The target was a nuclear transport factor 2 family protein from Bacillaceae.

Target sequence: MKVSNVSNLVRQYFTAYETKNKKTLDVLLSENFQFNSPVDDHINKKAYLQRCWPSSKHIQAYDIQNLLADGNEAVIRYECWLKSGTSYRNMEYFKIVGDKIEEIDVYFGYDLRKEFFSSAEGGNDG

Starting nanobody sequence: QVKLEESGGGLVQAGGSLRLSCAASGSIDLIAYMGWFRQAPGKEREFVADINWYTGRTYYADSVKGRFTIYRDNYKNTVYLQMNSLKPEDTAVYYCNARLRFGPLQYWGQGTQVTVSS

Co-folded model of the target and the binder:
Amino acid sequence: MKVSNVSNLVRQYFTAYETKNKKTLDVLLSENFQFNSPVDDHINKKAYLQRCWPSSKHIQAYDIQNLLADGNEAVIRYECWLKSGTSYRNMEYFKIVGDKIEEIDVYFGYDLRKEFFSSAEGGNDG
Amino acid sequence: QVKLEESGGGLVQAGGSLRLSCAASGSIDLIAYMGWFRQAPGKEREFVADINWYTGRTYYADSVKGRFTIYRDNYKNTVYLQMNSLKPEDTAVYYCNARLRFGPLQYWGQGTQVTVSS
């Protein structure tokens, strides 16, 4: 697997989220796809698309800070900006098999000086 | 856009039981986990229990394992915490928490007071 091809697949994955293009995402993921994150561990392609994809509607843009590829693997460091105006930072590991994404491992970055929060309102008219 | 409403707190004698409820509304399709944290005065907020919204898998802090049970009601989008064999050290404000699928996005309820008298 050439490094440029792996990097292109990873960038297409994030572009699919930014453009809300589920069909493109489905094509990028292999039939044996496994997704791992602090909240969804060892889930397959069907579960990933059902559980994770709906969150894409809250994403405004990714600011890719580093994308490092070696062989059929890549690691990406990014800041994600939500439509609410808040942001967070993650690192993700990608494994490519053939022309498809076979595995994604997500590692959450936390800002210890900020409480974790959502874009949604908490409690009544507060 | 997820709202969490807690209920069921109160005053109870040591050895007693309480059941906390947390009803989720709004964009509940974003929830990956729901659960409970608690905070005693002057202490850091600590994890109590959570449940995977889709699979029903549960996890408990060591301090409550065997005494507390978390479960859900899919009809009401509600999570319950059954608290048995309550001890004075369980006295705290209990907060419902929903963790979303991506990143450090969470929603919190306003909290419900649980007071266990000796």

Every structure and outcome here was computed, and none was measured.

## Round 1: D29N, Y33F, N52R, F102K

The edits spanned all three binding loops of the nanobody (numbered sequentially). In CDR1, Asp29 had formed a salt bridge with target Lys57, and Tyr33 had rested on target Val39, which Asn52 in CDR2 grazed. Phe102 in CDR3 had lain against target Ser55 and Leu82.

The variant was predicted to bind worse, so the starting design remained the parent. It could not be placed reliably on the target. Removing the charge at 29 or putting one at 102 may have been responsible.

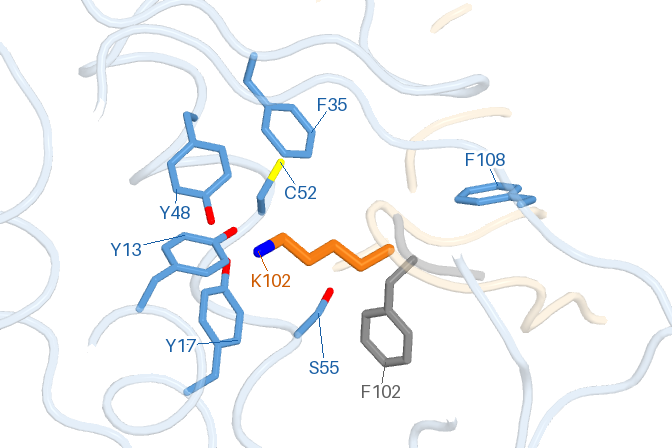
F102K is laid onto the parent's pose, with the old side chain gray, the new one orange, and target residues including Tyr17, Phe35 and Cys52 blue. Here and below, any dashes link polar atoms that lie close in one sampled model; the discussion ignores those that don't recur across predictions.

## Round 2: R101M, G103D, L105F, Y107L

All four edits fell in CDR3. Arg101 had made a salt bridge with target Asp40, a hydrogen bond to the backbone of target Arg51, and contact with target Cys52. Gly103 had skimmed target Tyr88, Asn90 and Phe108, Leu105 had grazed target Leu82, and Tyr107 had met target Ala120.

The calculation disfavored the set, and it was dropped. No dependable pose emerged, though the loss of arginine's polar bonds was a plausible cause.

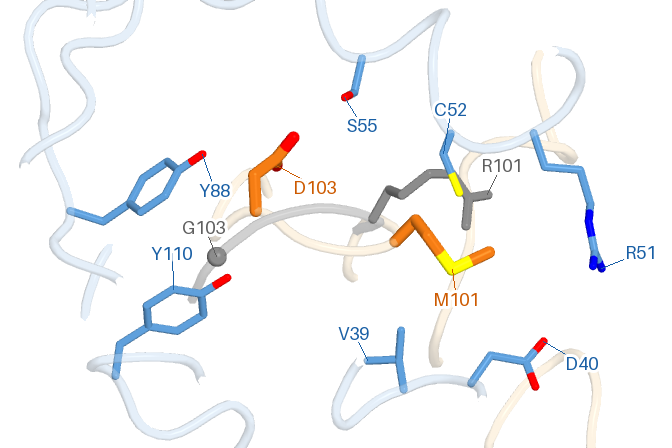
R101M and G103D are shown with target Asp40, Arg51, Cys52 and Tyr88.

## Round 3: F102M

A flexible methionine replaced the CDR3 ring that had lain against target Ser55 and Leu82.

The predicted effect was positive, and the variant became the parent. In a shifted pose, Met102 touched target Ser55, Ile59 and Tyr88, and its backbone hydrogen-bonded to target Asn90. Binder Asp29 also gained a hydrogen bond to target His58. A slimmer nonpolar side chain probably let the loop settle more comfortably.

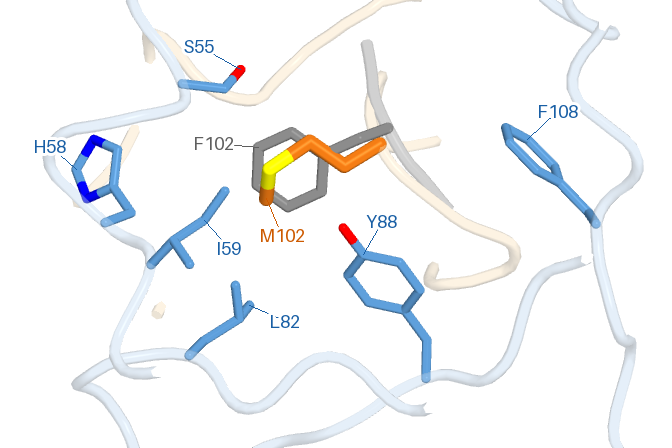
F102M appears among target Ser55, Ile59, Leu82 and Tyr88.

## Round 4: D29V, R101N, G103S, L105F

Binder Asp29 had bonded to target Lys57 and His58, and Arg101 to target Asp40 and Arg51. Further along CDR3, Gly103 had made only glancing contacts, while Leu105 had rested on target Thr86 and Tyr88.

By the model, this variant was far less likely to bind, and the parent stayed. Its position on the target was uncertain. Removing the charged partners of target Lys57 and Asp40 together may have left it poorly anchored.

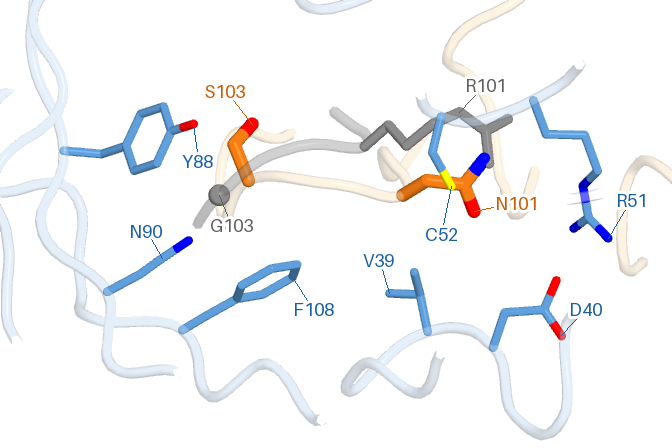
R101N and G103S are drawn beside target Asp40, Arg51, Tyr88 and Asn90.

## Round 5: N52R, Y54E, L100I, Q106R

In CDR2, Asn52 had grazed target Val39, and Tyr54 had hydrogen-bonded to target Gln50 while leaning on target Arg51. In CDR3, Leu100 had just reached target Val39 and Phe108, and Gln106 had hydrogen-bonded to target Glu115.

The combination was computed to be favorable, and all four edits were carried forward. The pose moved, with Arg52 forming a salt bridge to target Asp40 and a hydrogen bond to the backbone of target Val39, though it also approached the like-charged target Arg51. Glu54 lay against that arginine, Ile100 against target Tyr88, and Arg106 against target Glu115. Better charge matching may have helped, but no edit was tested alone.

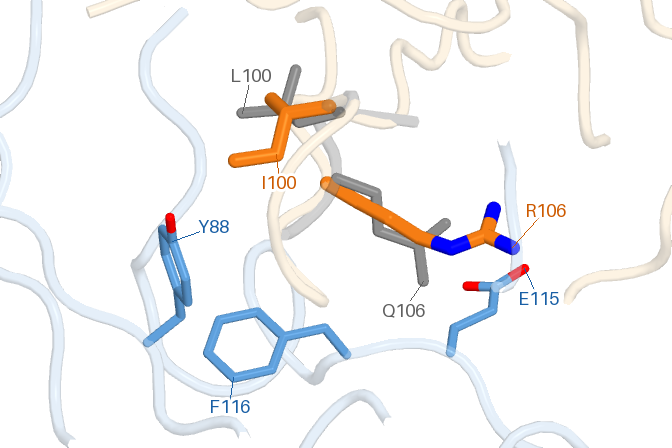
Q106R and L100I are shown with target Tyr88, Glu115 and Phe116.

## Round 6: M102N, G103S, P104G

Three consecutive CDR3 residues changed. Met102 had touched target Tyr17 and Cys52, Gly103 had skimmed target Tyr88, and Pro104 had sat against the rings of target Tyr88, Phe108 and Tyr110.

The variant was predicted to bind much worse and was discarded. Asn102 kept the backbone bond to target Asn90 and added a hydrogen bond to target Ser55. Ser103 met target Tyr88, but Gly104 only brushed target Phe108. The new polar bond apparently could not repay the lost nonpolar contact, and glycine may also have loosened the loop.

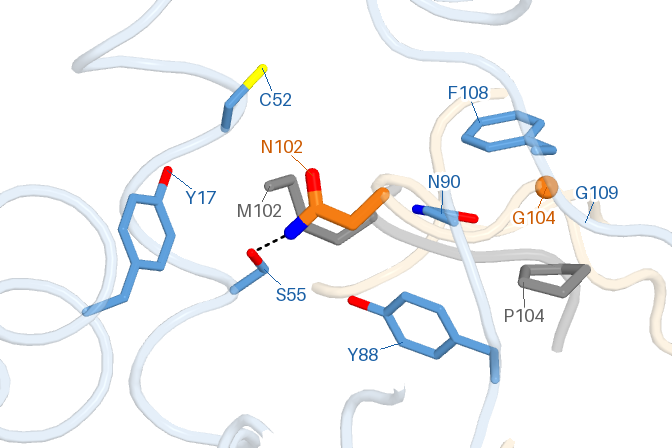
M102N and P104G appear with target Tyr17, Ser55, Tyr88 and Phe108.

## Round 7: D29E

This edit lengthened the CDR1 acid by one methylene group. Asp29 had touched target Pro54 and formed a salt bridge with target Lys57.

The calculation favored the edit, and Glu29 entered the parent. It kept those contacts and added hydrogen bonds to target His58 and, through its own backbone, to target Ser55. The extra reach probably suited this stretch of target helix. As the pose adjusted, binder Arg52 also moved away from target Arg51.

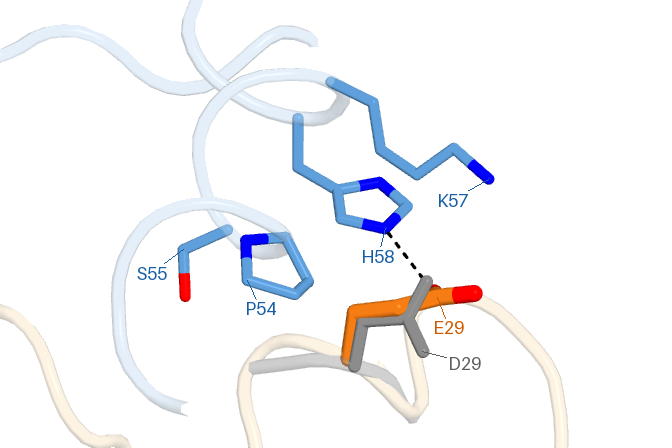
D29E is shown against target Pro54, Ser55, Lys57 and His58.

## Round 8: E29D, P104G, L105Y, R106Q

Binder Glu29 had bonded to target Ser55, Lys57 and His58. In CDR3, Pro104 had lain on target Tyr88 and Phe108 through Tyr110, Leu105 had met target Thr86, Tyr88 and Lys114, and Arg106 had grazed target Glu115.

The predicted effect was strongly negative, leaving the parent unchanged. Asp29 retained the salt bridge, but Gly104 made only faint contacts. Tyr105 hydrogen-bonded to the backbone of target Ser87, while Met102 lost its bond to target Asn90. The edits at 104 and 105 may have unseated CDR3.

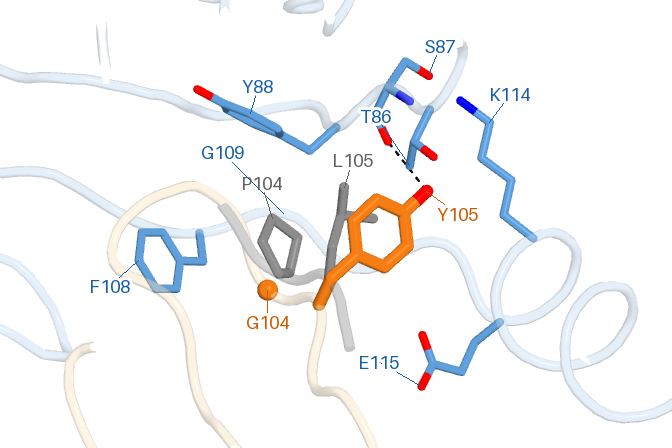
L105Y and P104G are drawn with target Thr86, Ser87, Tyr88 and Phe108.

## Round 9: G103S

A small side chain was added at CDR3 position 103, where glycine had skimmed target Tyr88, Asn90 and Phe108.

The predicted effect was roughly neutral, and the edit was not kept. Ser103 settled against target Tyr88, but contacts changed elsewhere. Binder Arg52 gained a salt bridge to target Asp40 while nearing target Arg51, and binder Ser27 and Glu29 lost touch with target His58 and Pro54, respectively. Gains and losses seem to have canceled.

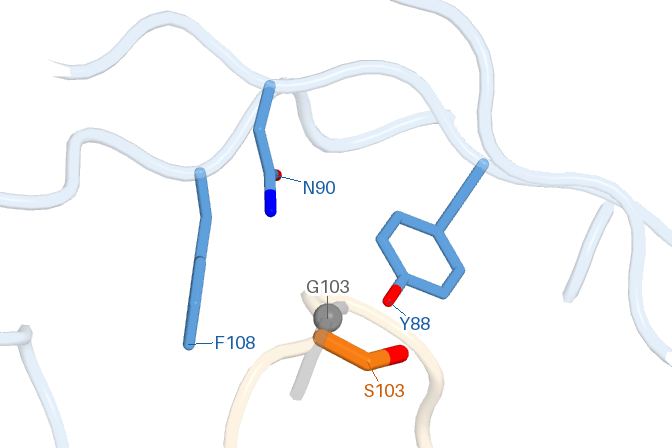
G103S appears beside target Tyr88, Asn90 and Phe108.

## Round 10: T55D, M102L, G103S

Serine again replaced the lightly engaged Gly103, this time with two other edits. Thr55 in CDR2 had made no lasting contact, while Met102 had touched target Ser55 and Tyr88.

By the model, the variant was more likely to bind, and it became the parent. Leu102 nestled among target Tyr17, Phe35, Cys52 and Ser55, keeping the backbone bond to target Asn90. Ser103 met target Tyr88, and Asp55 found no steady partner. Binder Leu105 gained contact with target Phe116, and Arg106 formed a backbone hydrogen bond with it. Branched leucine plausibly fitted its largely nonpolar pocket well, although its share of the gain was not isolated.

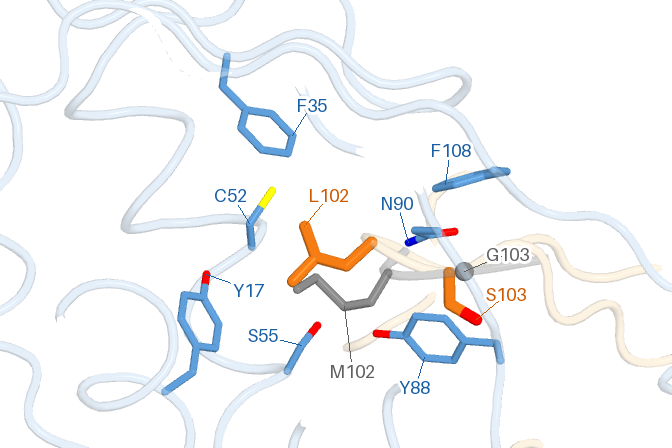
M102L and G103S are shown among target Tyr17, Phe35, Cys52 and Tyr88.

## Round 11: S103G

Binder Ser103, which had rested on target Tyr88, was returned to glycine.

The reversal was computed to be unfavorable, so serine stayed. Gly103 made only light contact, Leu102 lost target Phe35, and Leu105 lost target Phe116, although CDR1 regained some contacts. Taken with round 9, this suggested that serine's value depended on its neighbors, perhaps because it helped seat Leu102.

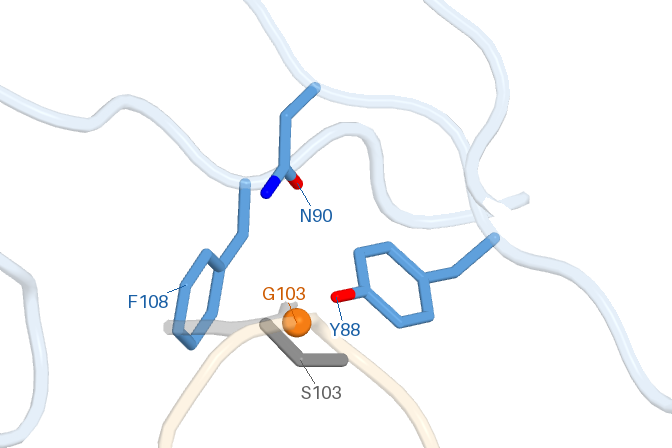
S103G is drawn with target Tyr88, Asn90 and Phe108.

## Round 12: G26S, I100Q, P104L, R106G

Gly26 in CDR1 had lacked a steady partner, and Ile100 in CDR3 had grazed target Val39. Pro104 had sat on the target's aromatic patch of Tyr88, Phe108 and Tyr110, and Arg106 had paired backbones with target Phe116.

The calculation strongly disfavored the set, and it was dropped. Ser26 and Gln100 made little or no contact. Leu104 no longer reached target Tyr88, Gly106 lost the backbone bond, and Leu102 withdrew from target Tyr17 and Phe35. Removing a proline while adding a glycine may have made CDR3 too flexible.

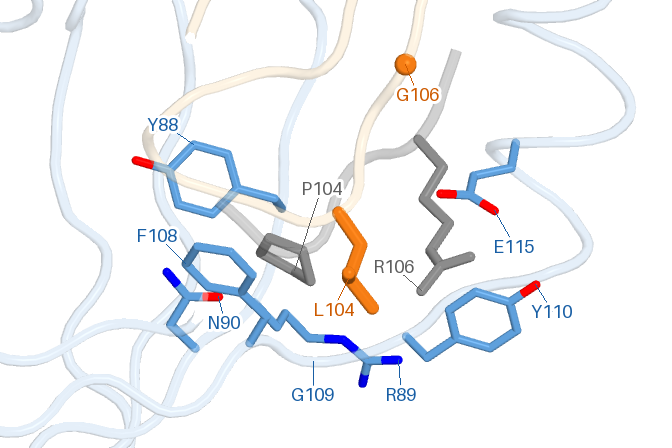
P104L and R106G appear with target Tyr88, Phe108, Tyr110 and Glu115.

## Round 13: L105Y

Tyrosine replaced the CDR3 leucine that had lain against target Tyr88 and Phe116.

With this edit alone, the design was predicted to bind far worse, and leucine was retained. Tyr105 touched target Leu82 and Tyr88 and hydrogen-bonded to the backbone of target Ser87, but no longer met target Phe116. The site probably suited a compact aliphatic side chain, and the added hydrogen bond did not compensate.

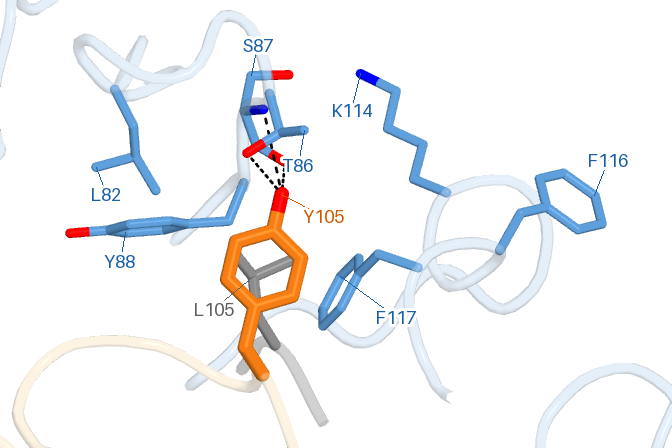
L105Y is shown with target Leu82, Ser87, Tyr88 and Phe116.

## Round 14: Y33R, R101P, L102F, Y107D

Binder Tyr33 had rested on target Val39, and Tyr107 on target Phe116. Arg101 had paired with target Asp40, and Leu102 had occupied the pocket by target Tyr17 and Phe35.

The edits were computed to be highly unfavorable, and none was kept. There was no trustworthy pose to explain why. Possible causes included the lost salt bridge, a bulkier side chain at 102, and new charges facing nonpolar surfaces.

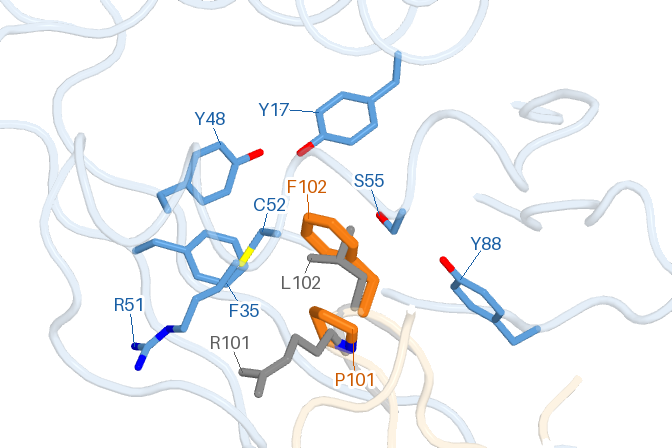
L102F and R101P are drawn near target Tyr17, Phe35, Arg51 and Cys52.

## Round 15: P104A

Alanine replaced the CDR3 proline that had contacted target Tyr88, Phe108, Gly109 and Tyr110.

The predicted effect was negative, so proline stayed. Ala104 held only target Phe108 and Tyr110, and binder Leu102 shifted from target Tyr17 and Phe35 toward target Ile59. Proline probably both covered the aromatic patch and shaped the loop that carried Leu102.

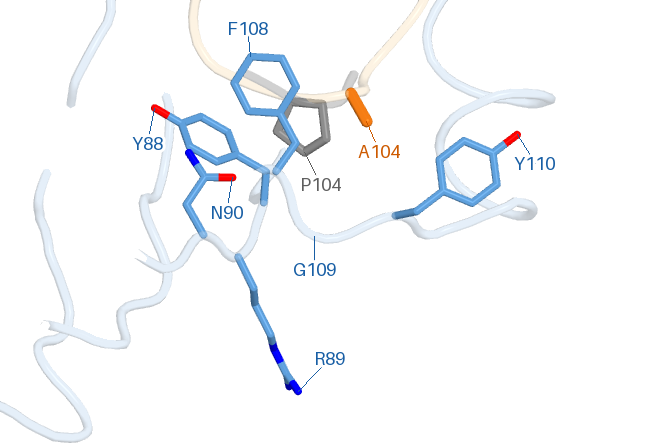
P104A appears against target Tyr88, Phe108, Gly109 and Tyr110.

## Round 16: R99K, L102E, P104M

Within CDR3, Arg99 had leaned on target Val39, Leu102 had filled the target's pocket, and Pro104 had covered its aromatic patch.

By the model, the variant was much less likely to bind, and it was set aside. Its placement was too uncertain to assign contacts. Burying a carboxylate at 102 was a likely cost, as was losing proline's rigidity.

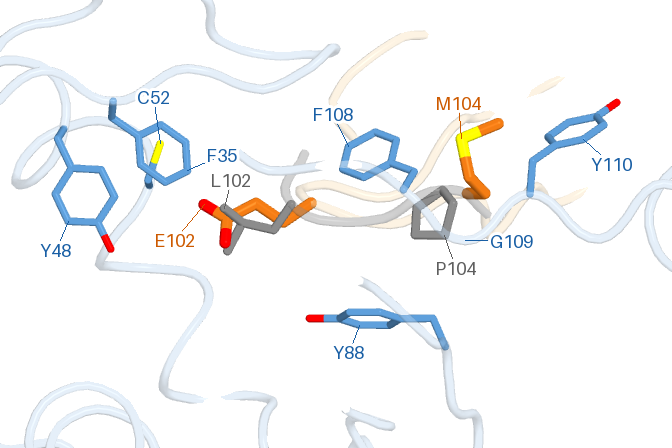
L102E and P104M are shown with target Phe35, Cys52, Tyr88 and Phe108.

## Round 17: L30D, Y33N, R101I

In CDR1, Leu30 had lain against target Ser55 and His58, and Tyr33 against target Val39. Arg101 in CDR3 had formed its salt bridge with target Asp40.

The calculation heavily disfavored this combination, and the parent stood. No reliable pose was found. Making two packing residues small and polar while removing the salt bridge may have weakened both loops' predicted hold.

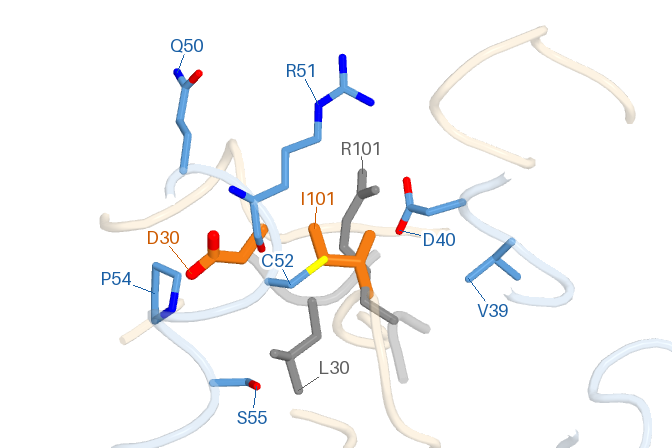
R101I and L30D are drawn with target Val39, Asp40, Arg51 and Ser55.

## The resulting design

The best design came from round 10 and was predicted to bind far better than the start, with moderate confidence in its modelled interface. It carried D29E, N52R, Y54E, T55D, L100I, F102L, G103S and Q106R.

Final sequence: QVKLEESGGGLVQAGGSLRLSCAASGSIELIAYMGWFRQAPGKEREFVADIRWEDGRTYYADSVKGRFTIYRDNYKNTVYLQMNSLKPEDTAVYYCNARIRLSPLRYWGQGTQVTVSS

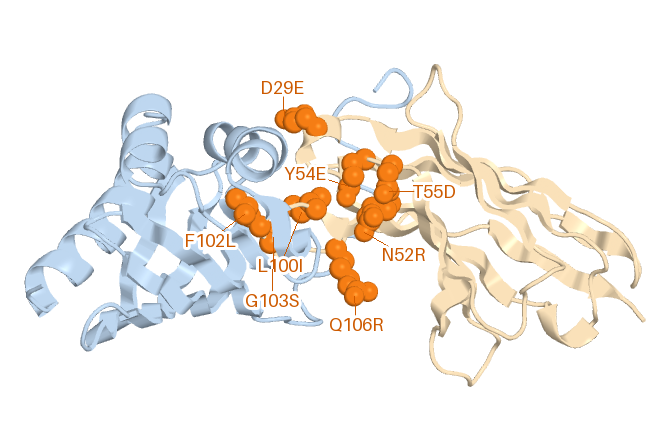
The whole complex is shown with the target pale blue, the binder pale orange, and side chains that differ from the start as orange spheres.

## What the predictions favored

CDR3 carried the core of the interface. The predictions favored a medium-sized nonpolar side chain at 102, with leucine reaching target Tyr17, Phe35 and Cys52 and its backbone bonding to target Asn90. They favored proline at 104 against the target's aromatic patch, and leucine over tyrosine at 105. Serine at 103 helped in the design containing Leu102 and Asp55, but was neutral earlier.

Around this core, glutamate was preferred to aspartate at 29, facing target Lys57 and His58. Binder Arg101 paired with target Asp40, and Glu54 with target Arg51, though neither was tested alone. Binder Ala32, Tyr33 and Arg99 surrounded target Val39. Binder residues 106 to 108 and framework Arg45 engaged the target loop from Glu115 to Ser118, partly through backbone bonds.

The predictions argued against polar or charged residues at 102, tyrosine at 105, and replacing Pro104. Every variant lacking Arg101 also fared worse, always alongside other edits. New hydrogen bonds in CDR3 did not rescue variants that gave up its nonpolar fit.